Editing a minibinder against a Roadblock/LAMTOR2 protein

The target was a Roadblock/LAMTOR2 domain-containing protein from Myxococcota, possibly a single domain of it.

Target sequence: MFAETLKKVCDNVDGGLGAIVMGLDGIAVETYTRQADRVDINTVAMEFSFILSQVRKASDTLKIGAFEELTVKAERLVLCARMLSPQYFLAVALAPEGNFGKCRYLMRLATPALTAQL

Starting binder: MKYSVEELIEIAKKKVKEETGFELDGEEGPYLSPDYLEQTLFEESDDPFTAPAVFFIINVNTLEIKIYQ

Co-folded model of the target and the binder:
């Protein structure tokens, strides 16, 4: 199930705060929050869903292939996003010192299971 | 660039082993930008989500290494 996979990714990355599967329309499919008082993963992912749709559009226009992933490293938060399909993405929020390299690796490993459920 | 990608990885892997003690045969990346090379090293496992994985970033000019466990 989505919830089990989101939990596995988020809990096994140092600094993991929450994870979500969301459509580019900003509608959440499944949410997991490890640190509910640290991040509102729904709001964060929704704000970035438009940005992700624009990156996909640019990738298509430039004919550089399917958009795969984006990492945003900010002062107080790291957001890792990975496309699951043209319409859905996986996002994980991390504390600023979090292991975002492992995060991207585990998100890639999790993609087949999540994609199968969509 | 003063060092090859291969040389940078070797320097960083040596530091990772010294700091963590892990033998990590699996590799994700590397990823190269103008100033940094980064890579995740992981233990091959039947349960890859819980297995050790270490991420490093090495400055291609100064050789300074940041390690995330």
């Amino acid at each position: 199930m989505f919830a089990e996979t989101l939990k596995k990714v988020c809990d096994n990355v140092d600094g993991g705060l929450g994870a979500i599967v969301m459509g580019l329309d900003g509608i959440a499919v499944e949410t997991y929050t490890r640190q509910a008082d640290r991040v509102d993963i729904n709001t964060v992912a929704m704000e970035f869903s438009f940005i992700l749709s624009q990156v996909r559009k640019a990738s298509d226009t430039l004919k550089i292939g399917a958009f795969e992933e984006l990492t945003v490293k900010a002062e107080r938060l790291v957001l890792c996003a990975r496309m699951l399909s043209p319409q859905y993405f996986l996002a994980v929020a991390l504390a600023p010192e979090g292991n975002f390299g492992k995060c991207r690796y585990l998100m890639r490993l999790a993609t087949p299971a999540l994609t199968a459920q969509l | 660039m003063k060092y090859s990608v291969e040389e940078l990885i070797e320097i960083a892997k040596k530091k990772v082993k010294e700091e963590t003690g892990f033998e990590l045969d699996g590799e994700e990346g590397p990823y190269l930008s103008p100033d940094y090379l980064e890579q995740t090293l992981f233990e091959e496992s039947d349960d890859p989500f819980t297995a050790p994985a270490v991420f490093f970033i090495i400055n291609v000019n100064t050789l300074e290494i940041k390690i995330y466990q």

Every structure here was computed, and every verdict on binding comes from those predictions rather than from measurement.

The first step combined binder edits E38T and F49L. E38 had formed a salt bridge with the target's R104, while F49 reached from a loop onto the target's helical residues K8, V9, L106, L109 and A110. Predicted binding was far weaker, and the starting design remained the parent. No reliable complex emerged, so the lost charge and the lost ring could not be weighed separately.

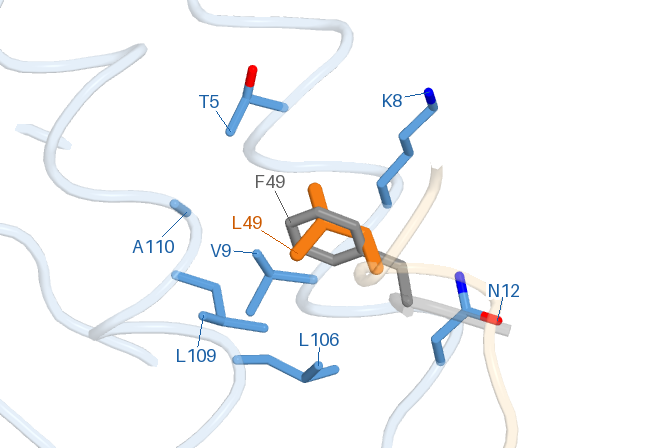
F49L near target K8, V9, L106, L109 and A110, with the old side chain gray, the new one orange and target residues blue. Each close-up shows one of several predicted models, with close polar atoms joined by dashes; a bond that most other predictions lack is treated as absent in the text.

Step 2 paired F49Y, at that same patch, with A51Y, where the alanine had only grazed target K102. The pair was expected to reduce affinity and was dropped. Y49 kept K8, V9 and L106 and added N12 but lost L109 and A110, and both tyrosines made backbone hydrogen bonds to K102. Two large rings may have crowded this short loop.

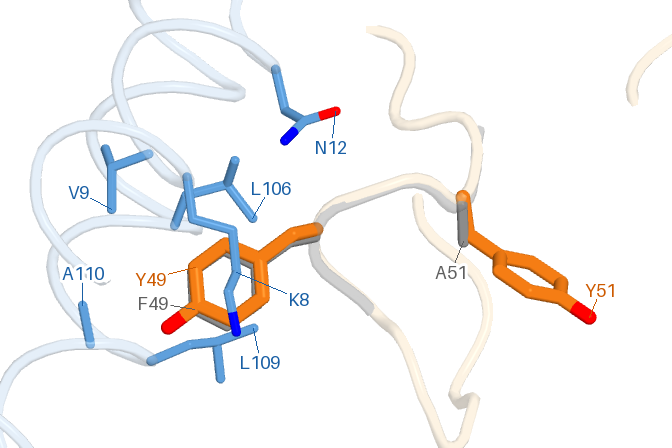
F49Y and A51Y with target K8, V9, N12, L106, L109 and A110.

Step 3 was F42V, in the binder's second strand, where the phenylalanine lay against target Y105. The design was more likely to bind, by the model, and became the parent. V42 still touched Y105. Valine favors strands, and its smaller size may have let the tyrosine settle more comfortably.

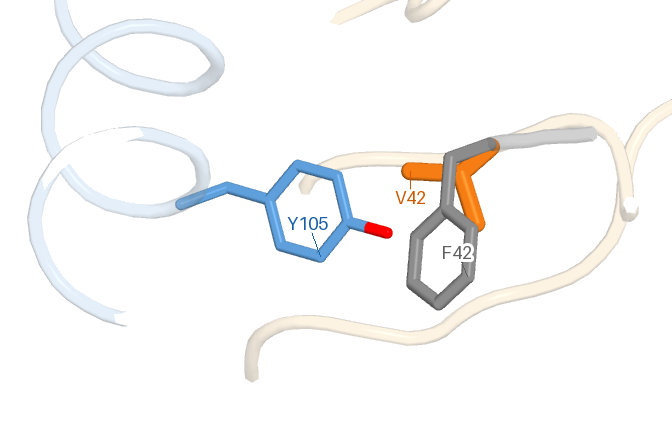
F42V beside target Y105.

In step 4, Y68K and Q69D changed the binder's C-terminus. Y68 had rested on the target's E97, G98, N99 and F100, and Q69 had brushed D14 and N99. Together the edits were expected to reduce affinity sharply, and both were discarded. The binder had no dependable placement. Losing the ring or putting an acid near target D14 could each have contributed.

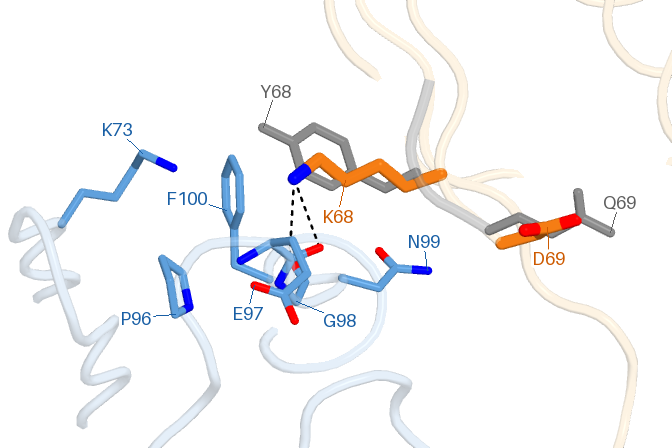
Y68K and Q69D with target K73 and the stretch from P96 to F100.

Step 5 made A53P in the third strand. The alanine had sat against target K102 and shared a backbone hydrogen bond with N99. Predicted binding became much weaker, so alanine stayed. No convincing complex formed, plausibly because proline lacks an amide hydrogen and distorts a strand.

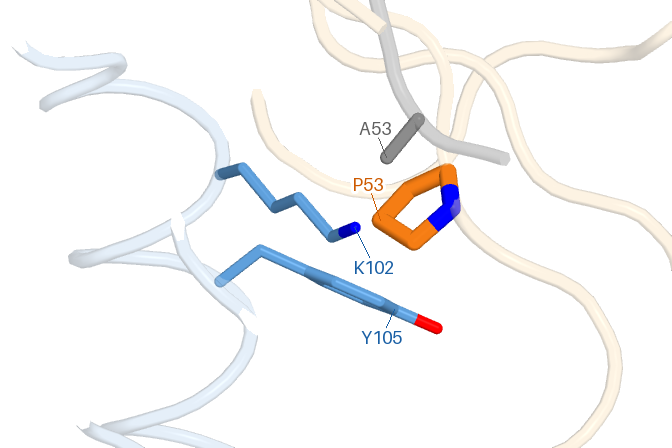
A53P near target K102 and Y105.

Next came F55H, on the same strand, where the phenylalanine covered target F100 and G101. This edit was expected to enhance affinity and was carried forward. H55 kept both partners, while the surroundings shifted. Binder Y31 gained a hydrogen bond to R104, P48 reached Y105, and the F49 backbone bonded to K102. Meanwhile E38 lost its salt bridge to R104, T40 its hydrogen bond to G101, and F49 its contact with A110. A smaller, more polar ring may have allowed the binder to reseat.

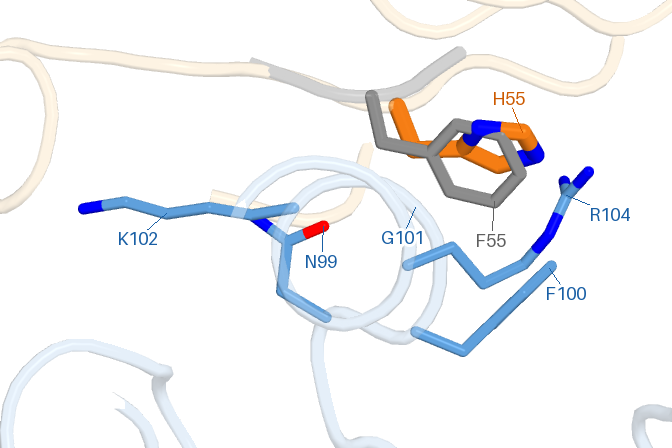
F55H with target N99, F100, G101, K102 and R104.

Step 7 tried A53Y, replacing the alanine that lay against target K102 and bonded to N99. By the model, this design was far less likely to bind, and the parent stood. The complex could not be placed with confidence, which suggested that a ring would not fit where a methyl group had.

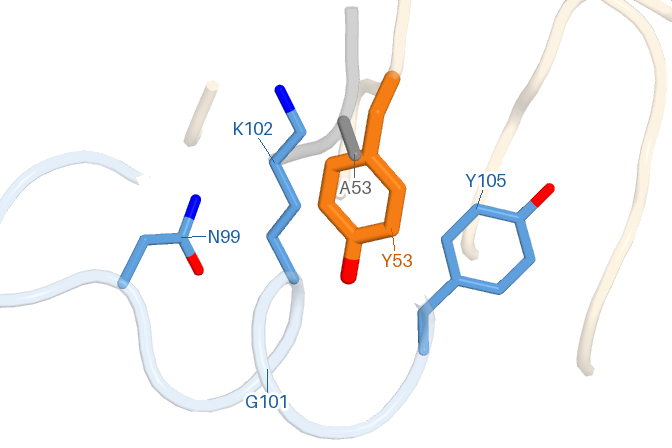
A53Y among target N99, G101, K102 and Y105.

Step 8 joined G29P and Q69N. G29 was a loop residue with no lasting target contact, and Q69 only skimmed the target's D14 and N99. Predicted binding was stronger, and both edits entered the parent. N69 made a backbone hydrogen bond to N99, while P29 stayed clear of the target. Binder E28 gained a salt bridge to R104 as Y31 lost its bond there. Proline may have steadied the loop, or asparagine may have suited the terminus, but neither was tested alone.

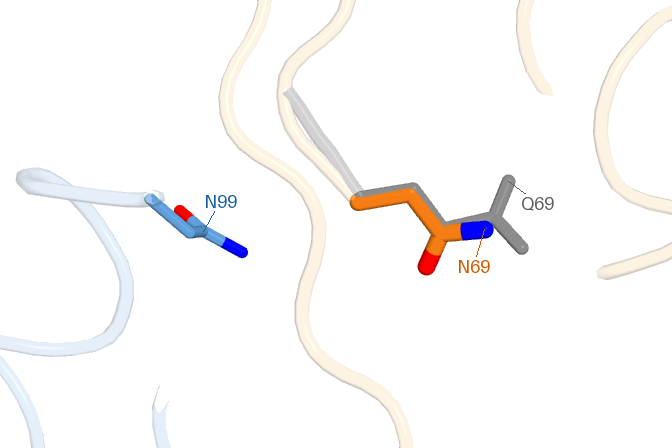
Q69N next to target N99.

Step 9 introduced A53D, again at the alanine touching target K102 and N99. The edit was expected to reduce affinity greatly and was rejected. No credible complex remained, despite the nearby lysine's complementary charge. Taken with proline and tyrosine, this suggested a tight site needing a small, neutral residue and a regular backbone.

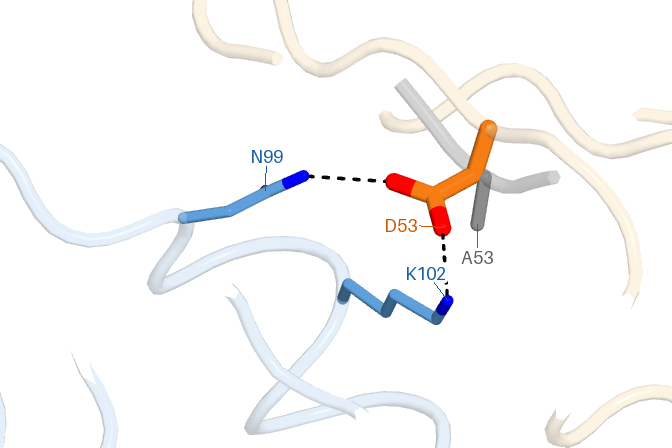
A53D with target N99 and K102.

In step 10, E28Y came with I57V. E28 had formed salt bridges with target R104 and R108, whereas I57 made only glancing contact with F100. The result was less likely to bind, by the model, and was set aside. Y28 hydrogen-bonded to R108 but no longer engaged R104, and V57 had no persistent contact. Either change could have been responsible.

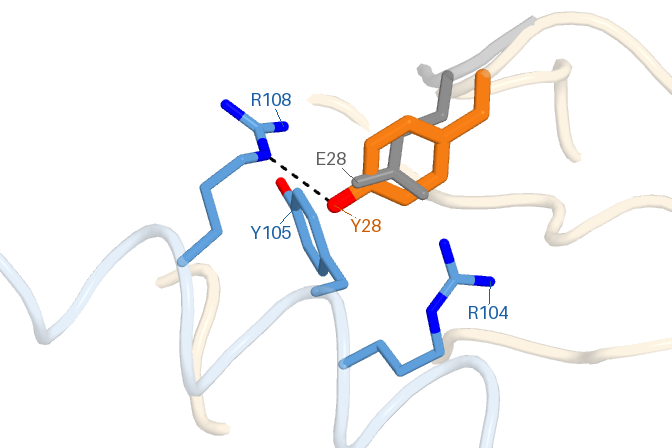
E28Y near target R104, Y105 and R108.

Step 11 tested F49Y alone. In this parent, F49 touched target K8, V9, L106 and A110, with a backbone bond to K102. Predicted binding was essentially unchanged, and phenylalanine was retained. Y49 exchanged A110 for N12 and kept the rest, so the patch seemed to accept either ring. That pointed toward A51Y as the cost in step 2, although the parent had since changed.

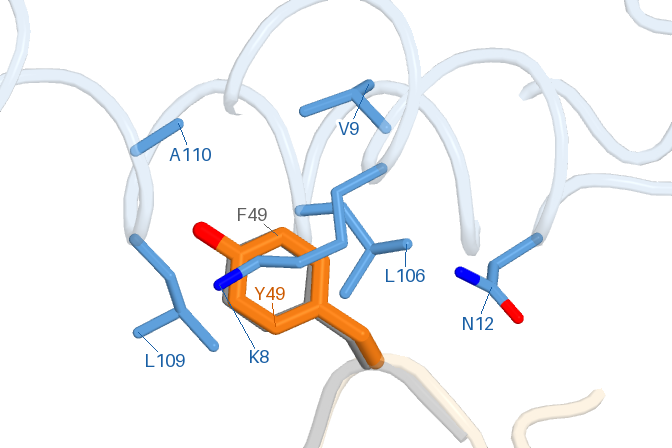
F49Y against target K8, V9, N12, L106, L109 and A110.

Step 12, E28K, reversed the charge of the residue paired with target R104 and R108. The design was about as likely to bind, by the model, and the parent was kept. K28 lay against R108 despite their like charges. The salt bridges were apparently dispensable, perhaps because contact along the lysine's long chain compensated.

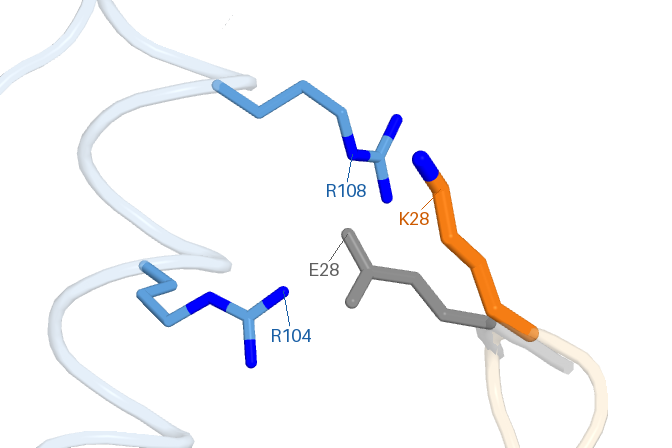
E28K with target R104 and R108.

Step 13 applied F49L by itself to the ring resting on target K8, V9, L106 and A110. Predicted binding was weaker, and the edit was not taken up. L49 kept K8, L106 and the backbone bond to K102 and gained N12, but it lost V9 and A110. Farther away, binder Y68 lost its backbone bond to N99. Since tyrosine had given up A110 harmlessly, the likelier problem was the absence of a ring reaching V9.

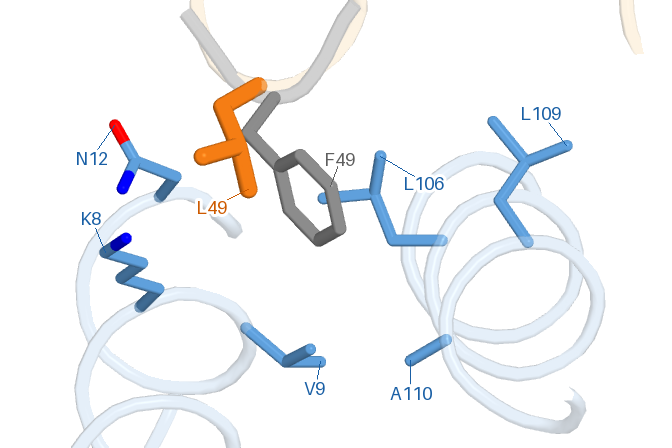
F49L with target K8, V9, N12, L106, L109 and A110.

Step 14 combined E28R and K66A, removing E28's salt bridges to target R104 and R108 and K66's to target E97. Expected affinity stayed about level, and neither edit was adopted. R28 leaned on R108 much as lysine had, and A66 made no regular contact. Unless the edits offset each other, these ion pairs contributed little.

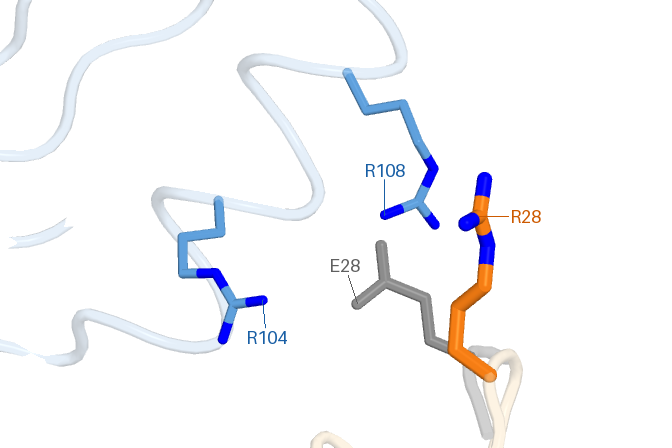
E28R beside target R104 and R108.

Step 15 was Y68S. The tyrosine had lain across target E97, N99 and F100, hydrogen-bonding to K73 and, through the backbone, to N99. Predicted binding was drastically weaker, and tyrosine stayed. The model found no trustworthy arrangement. Serine kept a hydroxyl but had neither the reach nor the broad face of the ring, whose loss could also explain step 4.

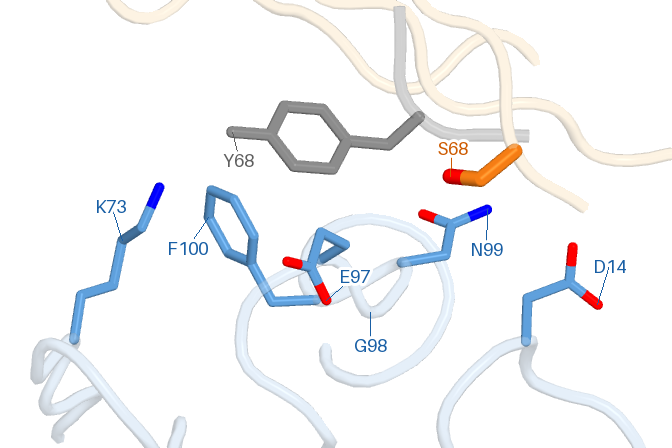
Y68S with target D14, K73, E97, G98, N99 and F100.

Step 16 made E28P, at the glutamate bridging target R104 and R108. It was expected to reduce affinity and was discarded. P28 lost steady contact with the target. Because lysine and arginine had been tolerated, lost charge was an unlikely explanation. Lost reach, or excess rigidity beside binder P29, fitted better.

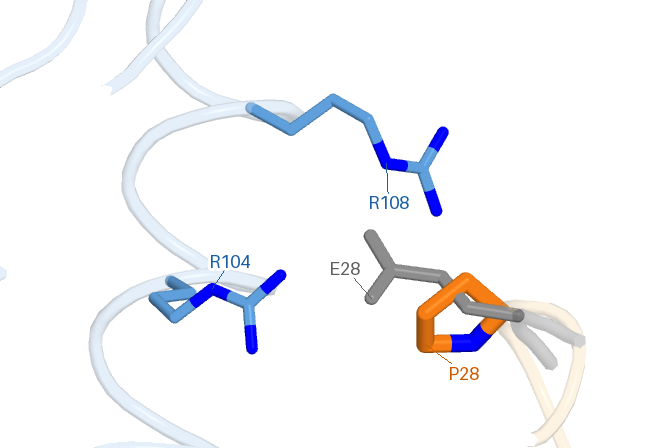
E28P near target R104 and R108.

Step 17 isolated I57V, trimming a residue that just reached target F100. Predicted binding hardly moved, so the parent remained. V57 lost that marginal contact at no evident cost. This implicated E28Y in step 10, where a bulky ring may have served less well than a flexible chain.

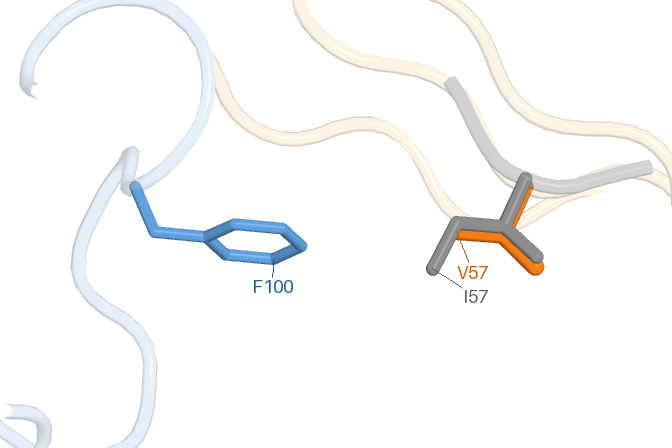
I57V beside target F100.

The best design was the one from step 8, carrying G29P, F42V, F55H and Q69N. Its predicted binding was far stronger than the starting design's, and its interface was modelled with confidence.

Final binder: MKYSVEELIEIAKKKVKEETGFELDGEEPPYLSPDYLEQTLVEESDDPFTAPAVHFIINVNTLEIKIYN

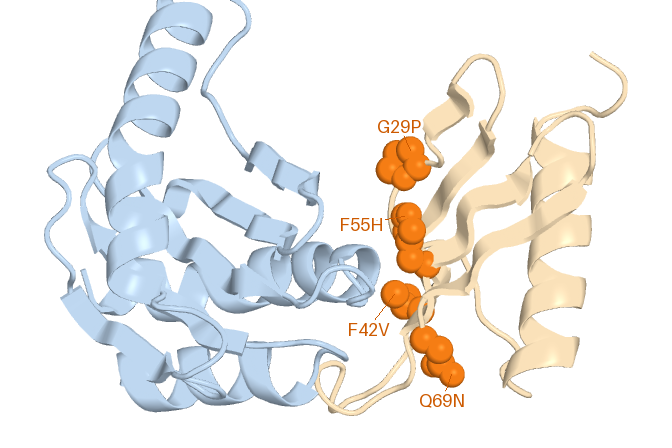
The whole final complex, with the target pale blue, the binder pale orange and side chains that differ from the start as orange spheres.

Against this target, the predictions favored an interface carried by binder positions 49, 53 and 68. Position 49 wanted an aromatic ring, phenylalanine or tyrosine, over the target's K8, V9 and L106, and leucine fell short. Position 53 wanted alanine against K102, with a backbone bond to N99, and did not accept proline, tyrosine or aspartate. Position 68 wanted tyrosine across E97, N99 and F100, where serine was a poor substitute.

Around these, the predictions preferred smaller side chains to phenylalanine: valine at 42 against the target's Y105, and histidine at 55 against F100 and G101. P29 and N69 were favored as a pair, and position 51 was probably best left small. Position 28 suited a long, flexible side chain of either charge near R108, with proline and probably tyrosine to be avoided. Overall, fit and backbone hydrogen bonding appeared to matter more to predicted binding than salt bridges did.